# A nanobody interface on Bacillus holo-[acyl-carrier-protein] synthase

A helical glutamate, within reach of several binder side chains at once, is the most distinctive residue of this site on Bacillus holo-[acyl-carrier-protein] synthase. The binder is a 118-residue nanobody. All structures and binding effects described here are computed rather than measured, and may be mistaken.

Target sequence: MGIDIQSINEIESSIEKHGLKFLNKIFTSEEIAYCSNKHKPSQHFAARFSAKEAFLKALGTGIGSGFCLKDVVVLNKDSGEPYLTYCNQVNRVVIEKKLKAFVSLSHSLEYSIAQVILEHDLT

Starting nanobody: QVQLVESGGGLVRPGGSLRLSCAASGSNIIPWSMGWYRQAPGKQRELVARISITRRIEYADSVKGRFTISRDNAKNAVYLQMNSLKPEDTAVYYCNAILKDDVDIEYWGQGTQVTVSS

Folding the sequences together gives this model.
Amino acid sequence: MGIDIQSINEIESSIEKHGLKFLNKIFTSEEIAYCSNKHKPSQHFAARFSAKEAFLKALGTGIGSGFCLKDVVVLNKDSGEPYLTYCNQVNRVVIEKKLKAFVSLSHSLEYSIAQVILEHDLT
Amino acid sequence: QVQLVESGGGLVRPGGSLRLSCAASGSNIIPWSMGWYRQAPGKQRELVARISITRRIEYADSVKGRFTISRDNAKNAVYLQMNSLKPEDTAVYYCNAILKDDVDIEYWGQGTQVTVSS
């Protein structure tokens, strides 16, 4: 299990200071387009950042070392429910270890929080 | 390569309204900043309004409360609603976009004339 909390204002400050260099390091173009079209883009960016960090924490220190946050992709079902998909080395680990992820997001005015639970799909 | 295409300029009487539009083409990259500058004859170009990718907004003091900037990131477009127009708003209005990546790259439109006159 992994959990992460992010300051919405700190994420906004990083975006305003570093621009696309910051965004492209962490988010896919699809994620950037989605968040940028929201009323409160920084809240949605912070929630996705939290989910990516929570996933890497759930994966464990030895396994998650050197992985890029951009390779953990946060998408939404038609219902609005968030789910994770993966790229590159992260995807290879998820497939090899037969991992299934469950993600939950919540927020306040100042913070976004994410929890990720990993289980083995041994069937 | 990004191209900025402005529209919506024209002649309007004092107290009137205009809506400026600008679309960026030639790239799928969402600009970090989009906005409007203006230049009256014999004056330096000045910021009118700017809106960031997180929708953080800056207005020139002379236009606060009268102008409203917005952006549509799906269309890479920026809009300026200009209300309660005054003769001192007469200028060429330029669309601006900034890609803040490894190198800050700034793009300018060709400009559109706004004239506020009786």

Numbering is sequential along each chain and follows no antibody scheme. The glutamate is target Glu16, which initially meets binder Trp32 in CDR1 and Ser52, Thr54 and Arg56 in CDR2. CDR3 lies along target Lys17 to Lys21, while binder Ile30, Arg55 and the framework residue Asn73 reach the stretch from target Ala33 to Pro41. Every mutation is in the nanobody, and each variant is made from, and compared with, the running best.

## CDR2 and the neighbouring CDR1

Arg56→Pro replaces a CDR2 side chain that rests against target Glu16. Predicted affinity decreases sharply, and the variant cannot be placed on the target with confidence. Proline removes a positive charge beside a carboxylate and also constrains the backbone, so either effect could be responsible.

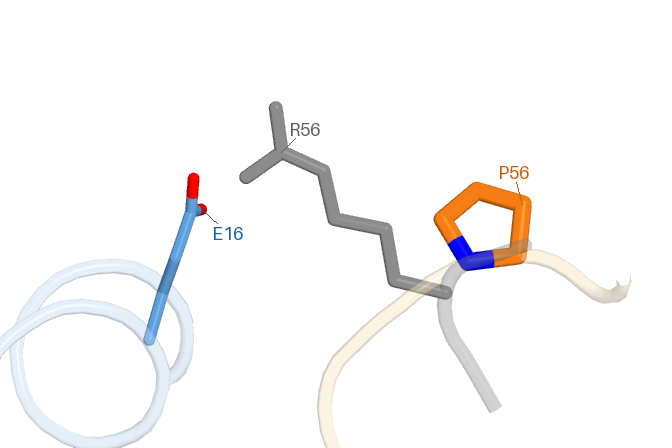
Arg56→Pro beside target Glu16, with the old side chain in gray, the new one in orange and target residues in blue. Only one of the repeated predictions is pictured each time, with dashes for its possible hydrogen bonds; the text follows the consensus of the predictions, so the two can differ.

Ile30→Lys + Ser52→Lys alters a CDR1 residue lying against target Ala33 and a CDR2 residue hydrogen-bonded to target Glu16. The pair is predicted to be severely damaging, and no reliable binding mode emerges. A long, charged side chain may fit poorly at either position, but the two effects cannot be separated.

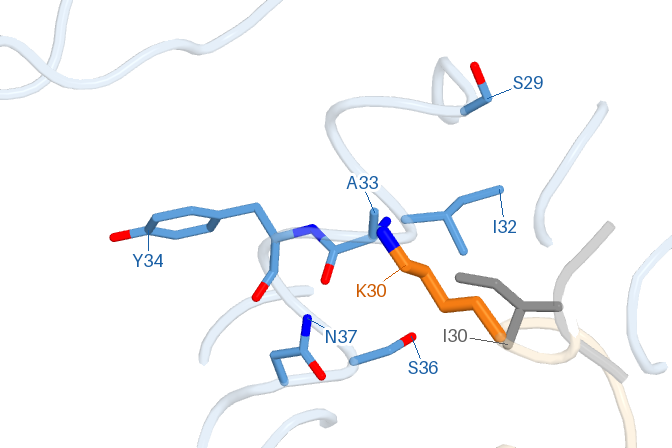
Ile30→Lys, with the variant superimposed on the earlier design's pose, near target Ile32, Ala33, Ser36 and Asn37.

Pro31→Val changes a CDR1 residue that has no persistent contact with the target. This variant is a better predicted binder and becomes the running best. Val31 packs against target Leu20, and its surroundings adjust: binder Ile30 gains contact with target Ser36 and Asn37, and binder Ile53 exchanges target Leu23 for Ile15. Binder Trp32 loses its hydrogen bond to the target Ile15 backbone and its contact with Gly19. The new hydrophobic pairing, perhaps helped by release of the proline's constraint, seems to outweigh these losses.

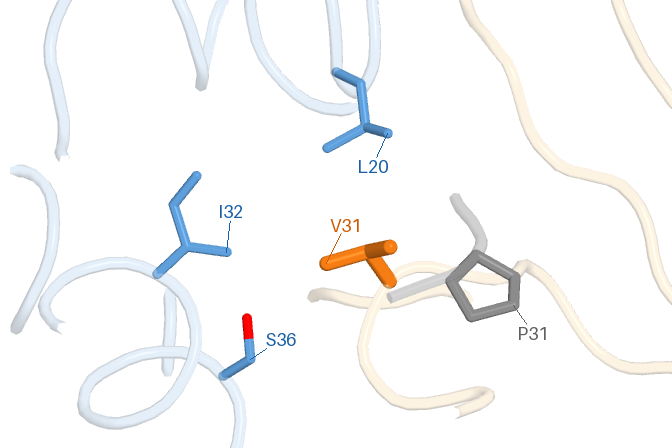
Pro31→Val with target Leu20, Ile32 and Ser36.

Arg56→Gly, made with Val31 in place, strips away the side chain that lies on target Glu16. The result is far inferior by the score, and its position on the target is uncertain. Since rigid proline and flexible glycine both fare badly, loss of the arginine itself is the simplest explanation.

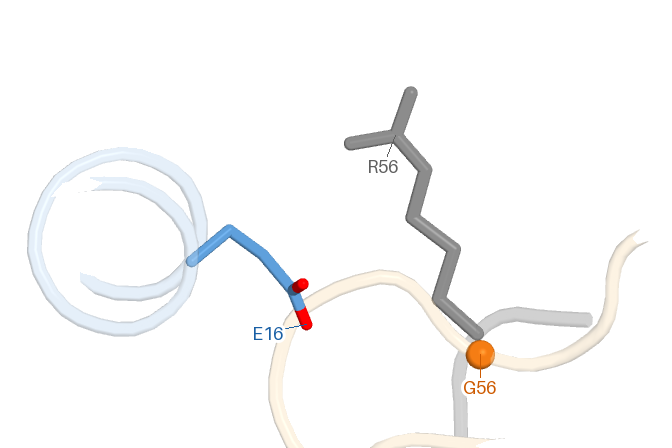
Arg56→Gly beside target Glu16, with the variant overlaid on the earlier design's pose.

## CDR2 and CDR3 along target Glu12 to Lys21

Ser52→Gly + Lys100→Arg removes a hydroxyl bonded to target Glu16 and exchanges a CDR3 residue whose backbone bonds to that of target Leu20. Predicted affinity increases, and both mutations join Val31 in the running best. Arg100 retains the backbone bond, while Gly52 only grazes target Glu16. That glutamate now takes hydrogen bonds from the backbones of binder Ile53 and Thr54, and Thr54 also bonds to target Glu12. Binder Arg55 loses contact with target His39, and binder Asn73 loses a bond to target Asn37. Glycine may make room for the carboxylate to approach the loop backbone, although neither mutation is tested alone.

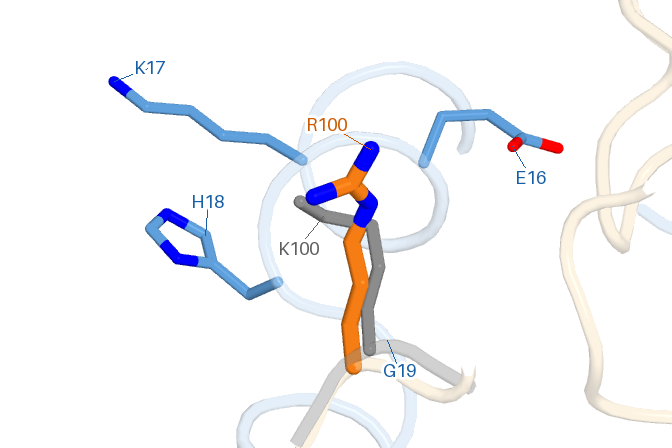
Lys100→Arg alongside target Glu16, Lys17, His18 and Gly19.

Ile98→Leu swaps isomers at a CDR3 position with no steady hold on the target. The mutation is predicted to be tolerated, scoring about the same, and is not carried forward. Leu98 likewise makes no lasting contact, which probably explains the indifference.

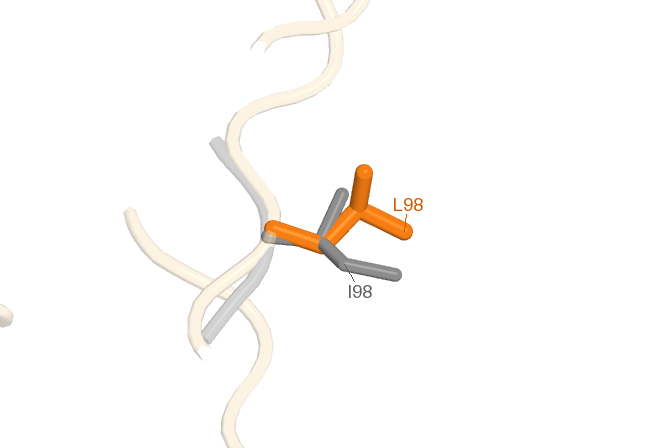
Ile98→Leu, with no target residue close enough to be drawn.

Thr54→Val + Asp101→Thr affects a threonine that hydrogen-bonds to target Glu12 and Glu16 and packs on Ile15, together with a CDR3 aspartate lying against target Leu20. The variant is a poorer predicted binder and is set aside. Val54 keeps the packing and the backbone bond to target Glu16, and extends to Pro41 and Phe45, but its side chain cannot form hydrogen bonds. Thr101 leaves target Leu20 and only brushes Lys21. Elsewhere, binder Ile53 reaches target Gly19, the Arg55 backbone bonds to target Glu16, and Arg56 forms a salt bridge with target Glu12. These gains apparently fail to offset the missing hydroxyl, the lost leucine contact, or both.

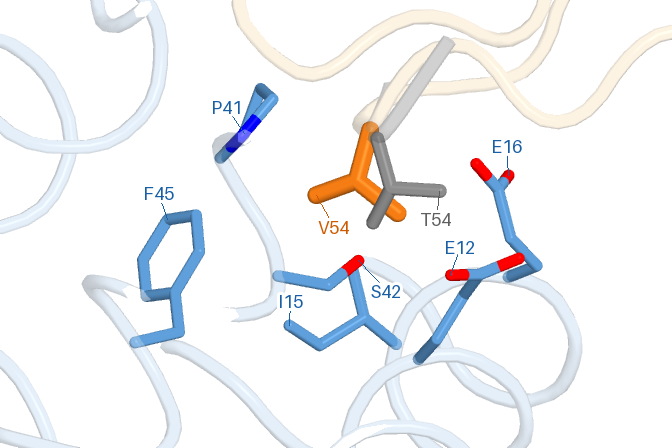
Thr54→Val among target Glu12, Ile15, Glu16, Pro41, Ser42 and Phe45.

Leu99→Tyr puts an aromatic ring in place of a CDR3 side chain that packs against target Leu20. It is inferior by the score, so leucine stays. Tyr99 still touches the same residue, and the contacts do not explain the decline.

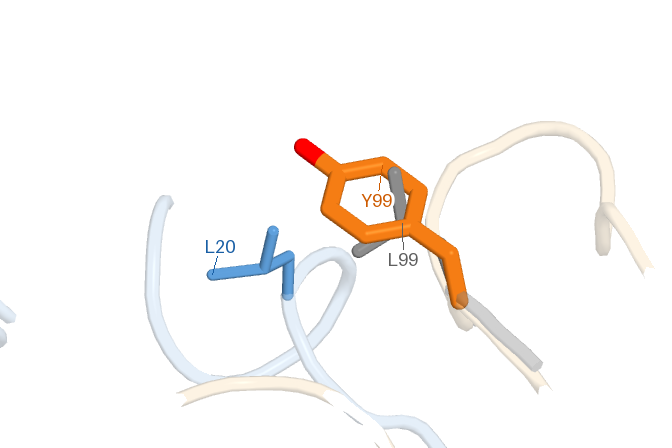
Leu99→Tyr next to target Leu20.

## CDR2 against the target's glutamates

Thr54→Ile again changes the threonine that bonds to both target glutamates and rests on target Ile15. Predicted affinity decreases steeply, with no dependable arrangement of the complex. Isoleucine lacks the hydroxyl, as valine does, and is also larger, which may crowd the approach to the helix.

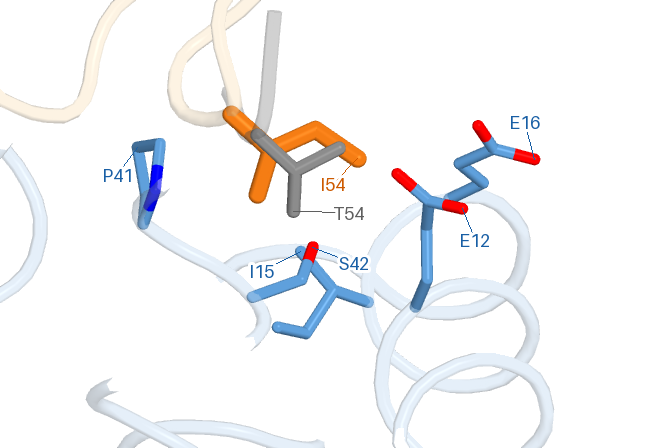
Thr54→Ile with target Glu12, Ile15, Glu16, Pro41 and Ser42.

Arg56→Gly is now made in the design containing Gly52 and Arg100, where the arginine lies across target Glu12 and Glu16 and hydrogen-bonds to Ser13. The mutation is predicted to be highly damaging here too. Gly56 keeps no regular contact with the target, suggesting that the added backbone bonds in CDR2 cannot substitute for a long, basic side chain over this acidic surface.

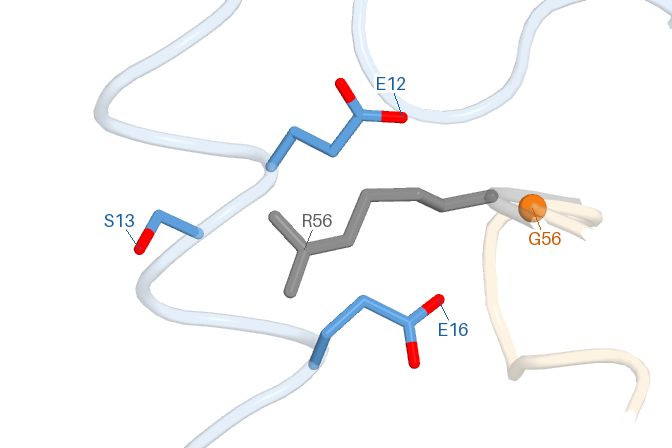
Arg56→Gly facing target Glu12, Ser13 and Glu16.

Gly52→Arg introduces a positive charge where the glycine only just reaches target Glu16. The variant is a much poorer predicted binder. Arg52 itself makes little contact with the glutamate, while the backbone bonds from binder Ile53 and Thr54 to it disappear, as does the bond from Thr54 to target Glu12. Bulk probably disturbs the seating of the loop, in keeping with the earlier variant containing Lys52. An opposite charge nearby is no guarantee of a salt bridge.

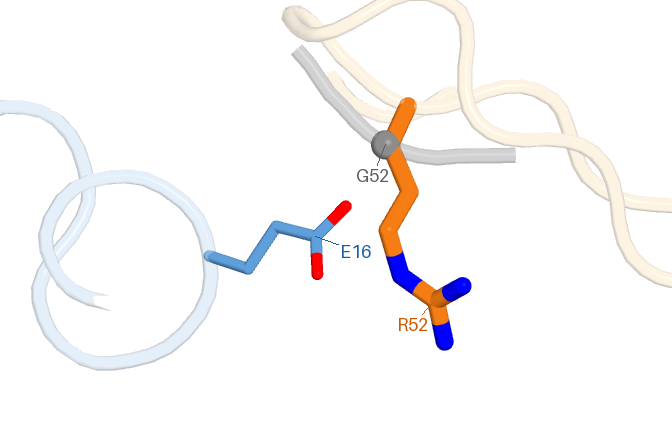
Gly52→Arg beside target Glu16.

Thr54→Asp replaces the hydroxyl bonded to target Glu12 and Glu16 with a carboxylate. This variant is greatly inferior by the score and has no trustworthy placement. Repulsion from the glutamates is likely. Aspartate also shares with valine and isoleucine the inability to donate a side-chain hydrogen bond at neutral pH.

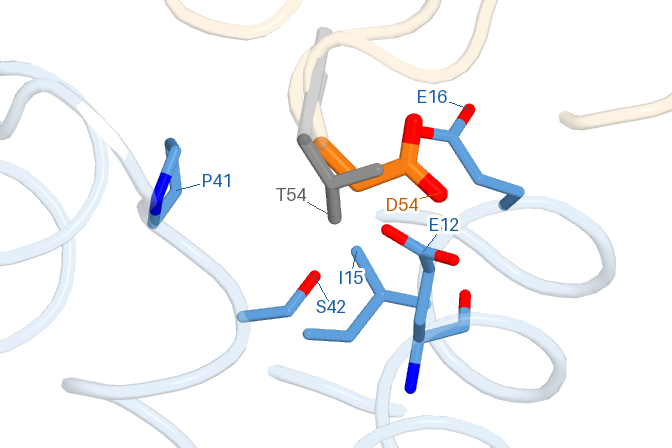
Thr54→Asp, with the variant superimposed on the earlier design's pose, among target Glu12, Ile15, Glu16, Pro41 and Ser42.

## Contacts around target Leu20 and Ser36

Arg100→Thr shortens the CDR3 residue whose backbone pairs with that of target Leu20. Predicted affinity decreases, and arginine is retained. Thr100 preserves the backbone bond and adds packing against target His18 and Gly19, so the contacts leave the decline unexplained. Length or positive charge, common to lysine and arginine, may matter.

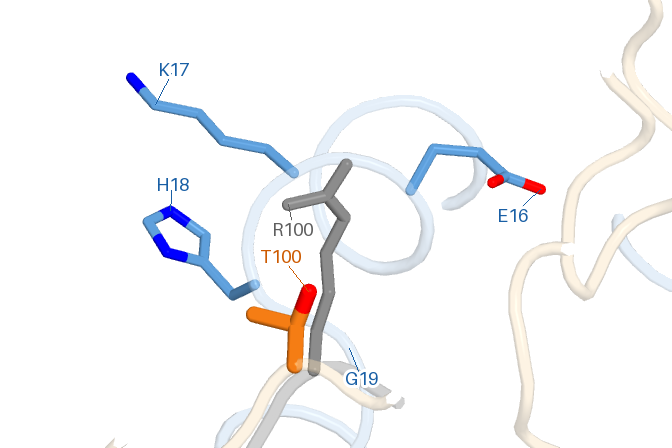
Arg100→Thr alongside target Glu16, Lys17, His18 and Gly19.

Arg55→Ile alters a CDR2 residue that hydrogen-bonds to the backbone of target Ser36 and Lys38. The change is predicted to be damaging and is not kept. Ile55 packs on target Pro41 but makes neither bond. Arginine's guanidinium group is well suited to carbonyls exposed at the end of a helix, and hydrophobic contact seems an inadequate replacement.

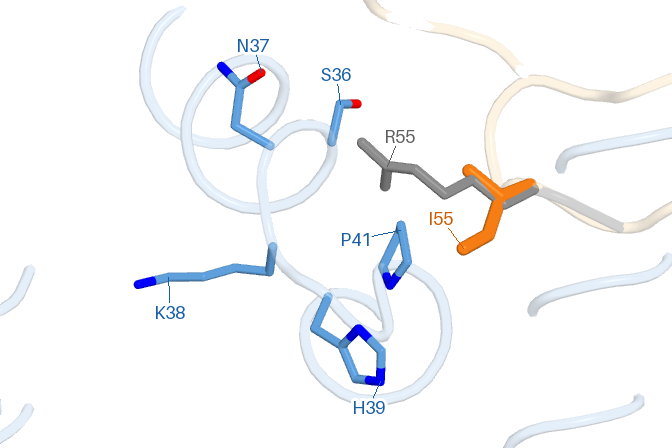
Arg55→Ile near target Ser36, Asn37, Lys38, His39 and Pro41.

Ile30→Asn places an amide where a hydrophobic CDR1 side chain rests on target Ala33 and Ser36. The variant is superior by the score and becomes the running best. Asn30 gives up the alanine contact but hydrogen-bonds to target Ser36 while still packing against it. Binder Asn73 gains bonds to the target Ser36 backbone and to Asn37, and binder Arg56 forms a salt bridge with target Glu12, although Thr54 loses its bond to that residue. A compact, neutral, polar group appears to match this polar patch better than isoleucine does.

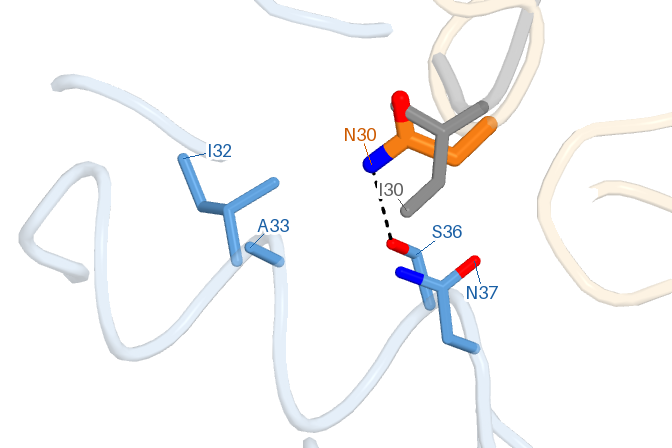
Ile30→Asn with target Ile32, Ala33, Ser36 and Asn37.

## What the site asks of a binder

The best design overall carries Ile30→Asn + Pro31→Val + Ser52→Gly + Lys100→Arg. It is a far better predicted binder than the starting nanobody, and its interface is modelled with confidence.

Final nanobody: QVQLVESGGGLVRPGGSLRLSCAASGSNINVWSMGWYRQAPGKQRELVARIGITRRIEYADSVKGRFTISRDNAKNAVYLQMNSLKPEDTAVYYCNAILRDDVDIEYWGQGTQVTVSS

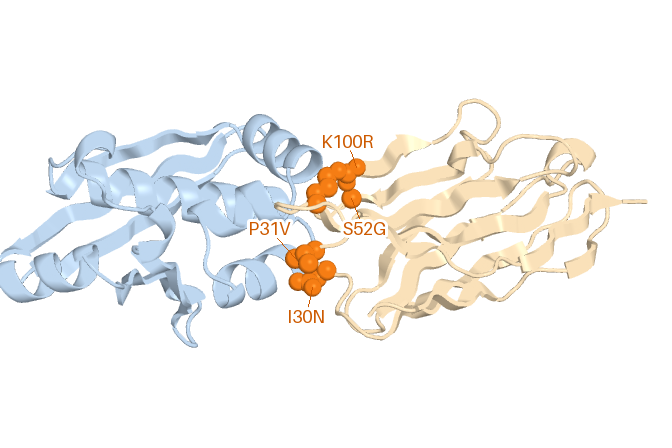
The whole final complex, with the target in pale blue, the binder in pale orange and the side chains that differ from the start as orange spheres.

The predictions favor an interface centred on CDR2 and target Glu16. Binder position 54 suits threonine, a small hydrogen-bond donor that also packs on target Ile15, and position 56 suits arginine, spanning target Glu12, Ser13 and Glu16. Position 52 appears to need a very small residue, leaving the backbones of Ile53 and Thr54 free to engage the glutamate.

Around target Ser36, the predictions favor hydrogen bonding, supplied by binder Asn30, Arg55 and Asn73. At target Leu20 they favor aliphatic packing from binder Val31 and Leu99, alongside the contact from Asp101 and a backbone bond from a long, basic residue at position 100.

The changes predicted to be most costly are loss of binder Arg56, bulk at position 52, and a larger hydrophobic or an acidic side chain at position 54. Isoleucine at 55, tyrosine at 99 and threonine at 100 carry smaller predicted penalties and are also best avoided.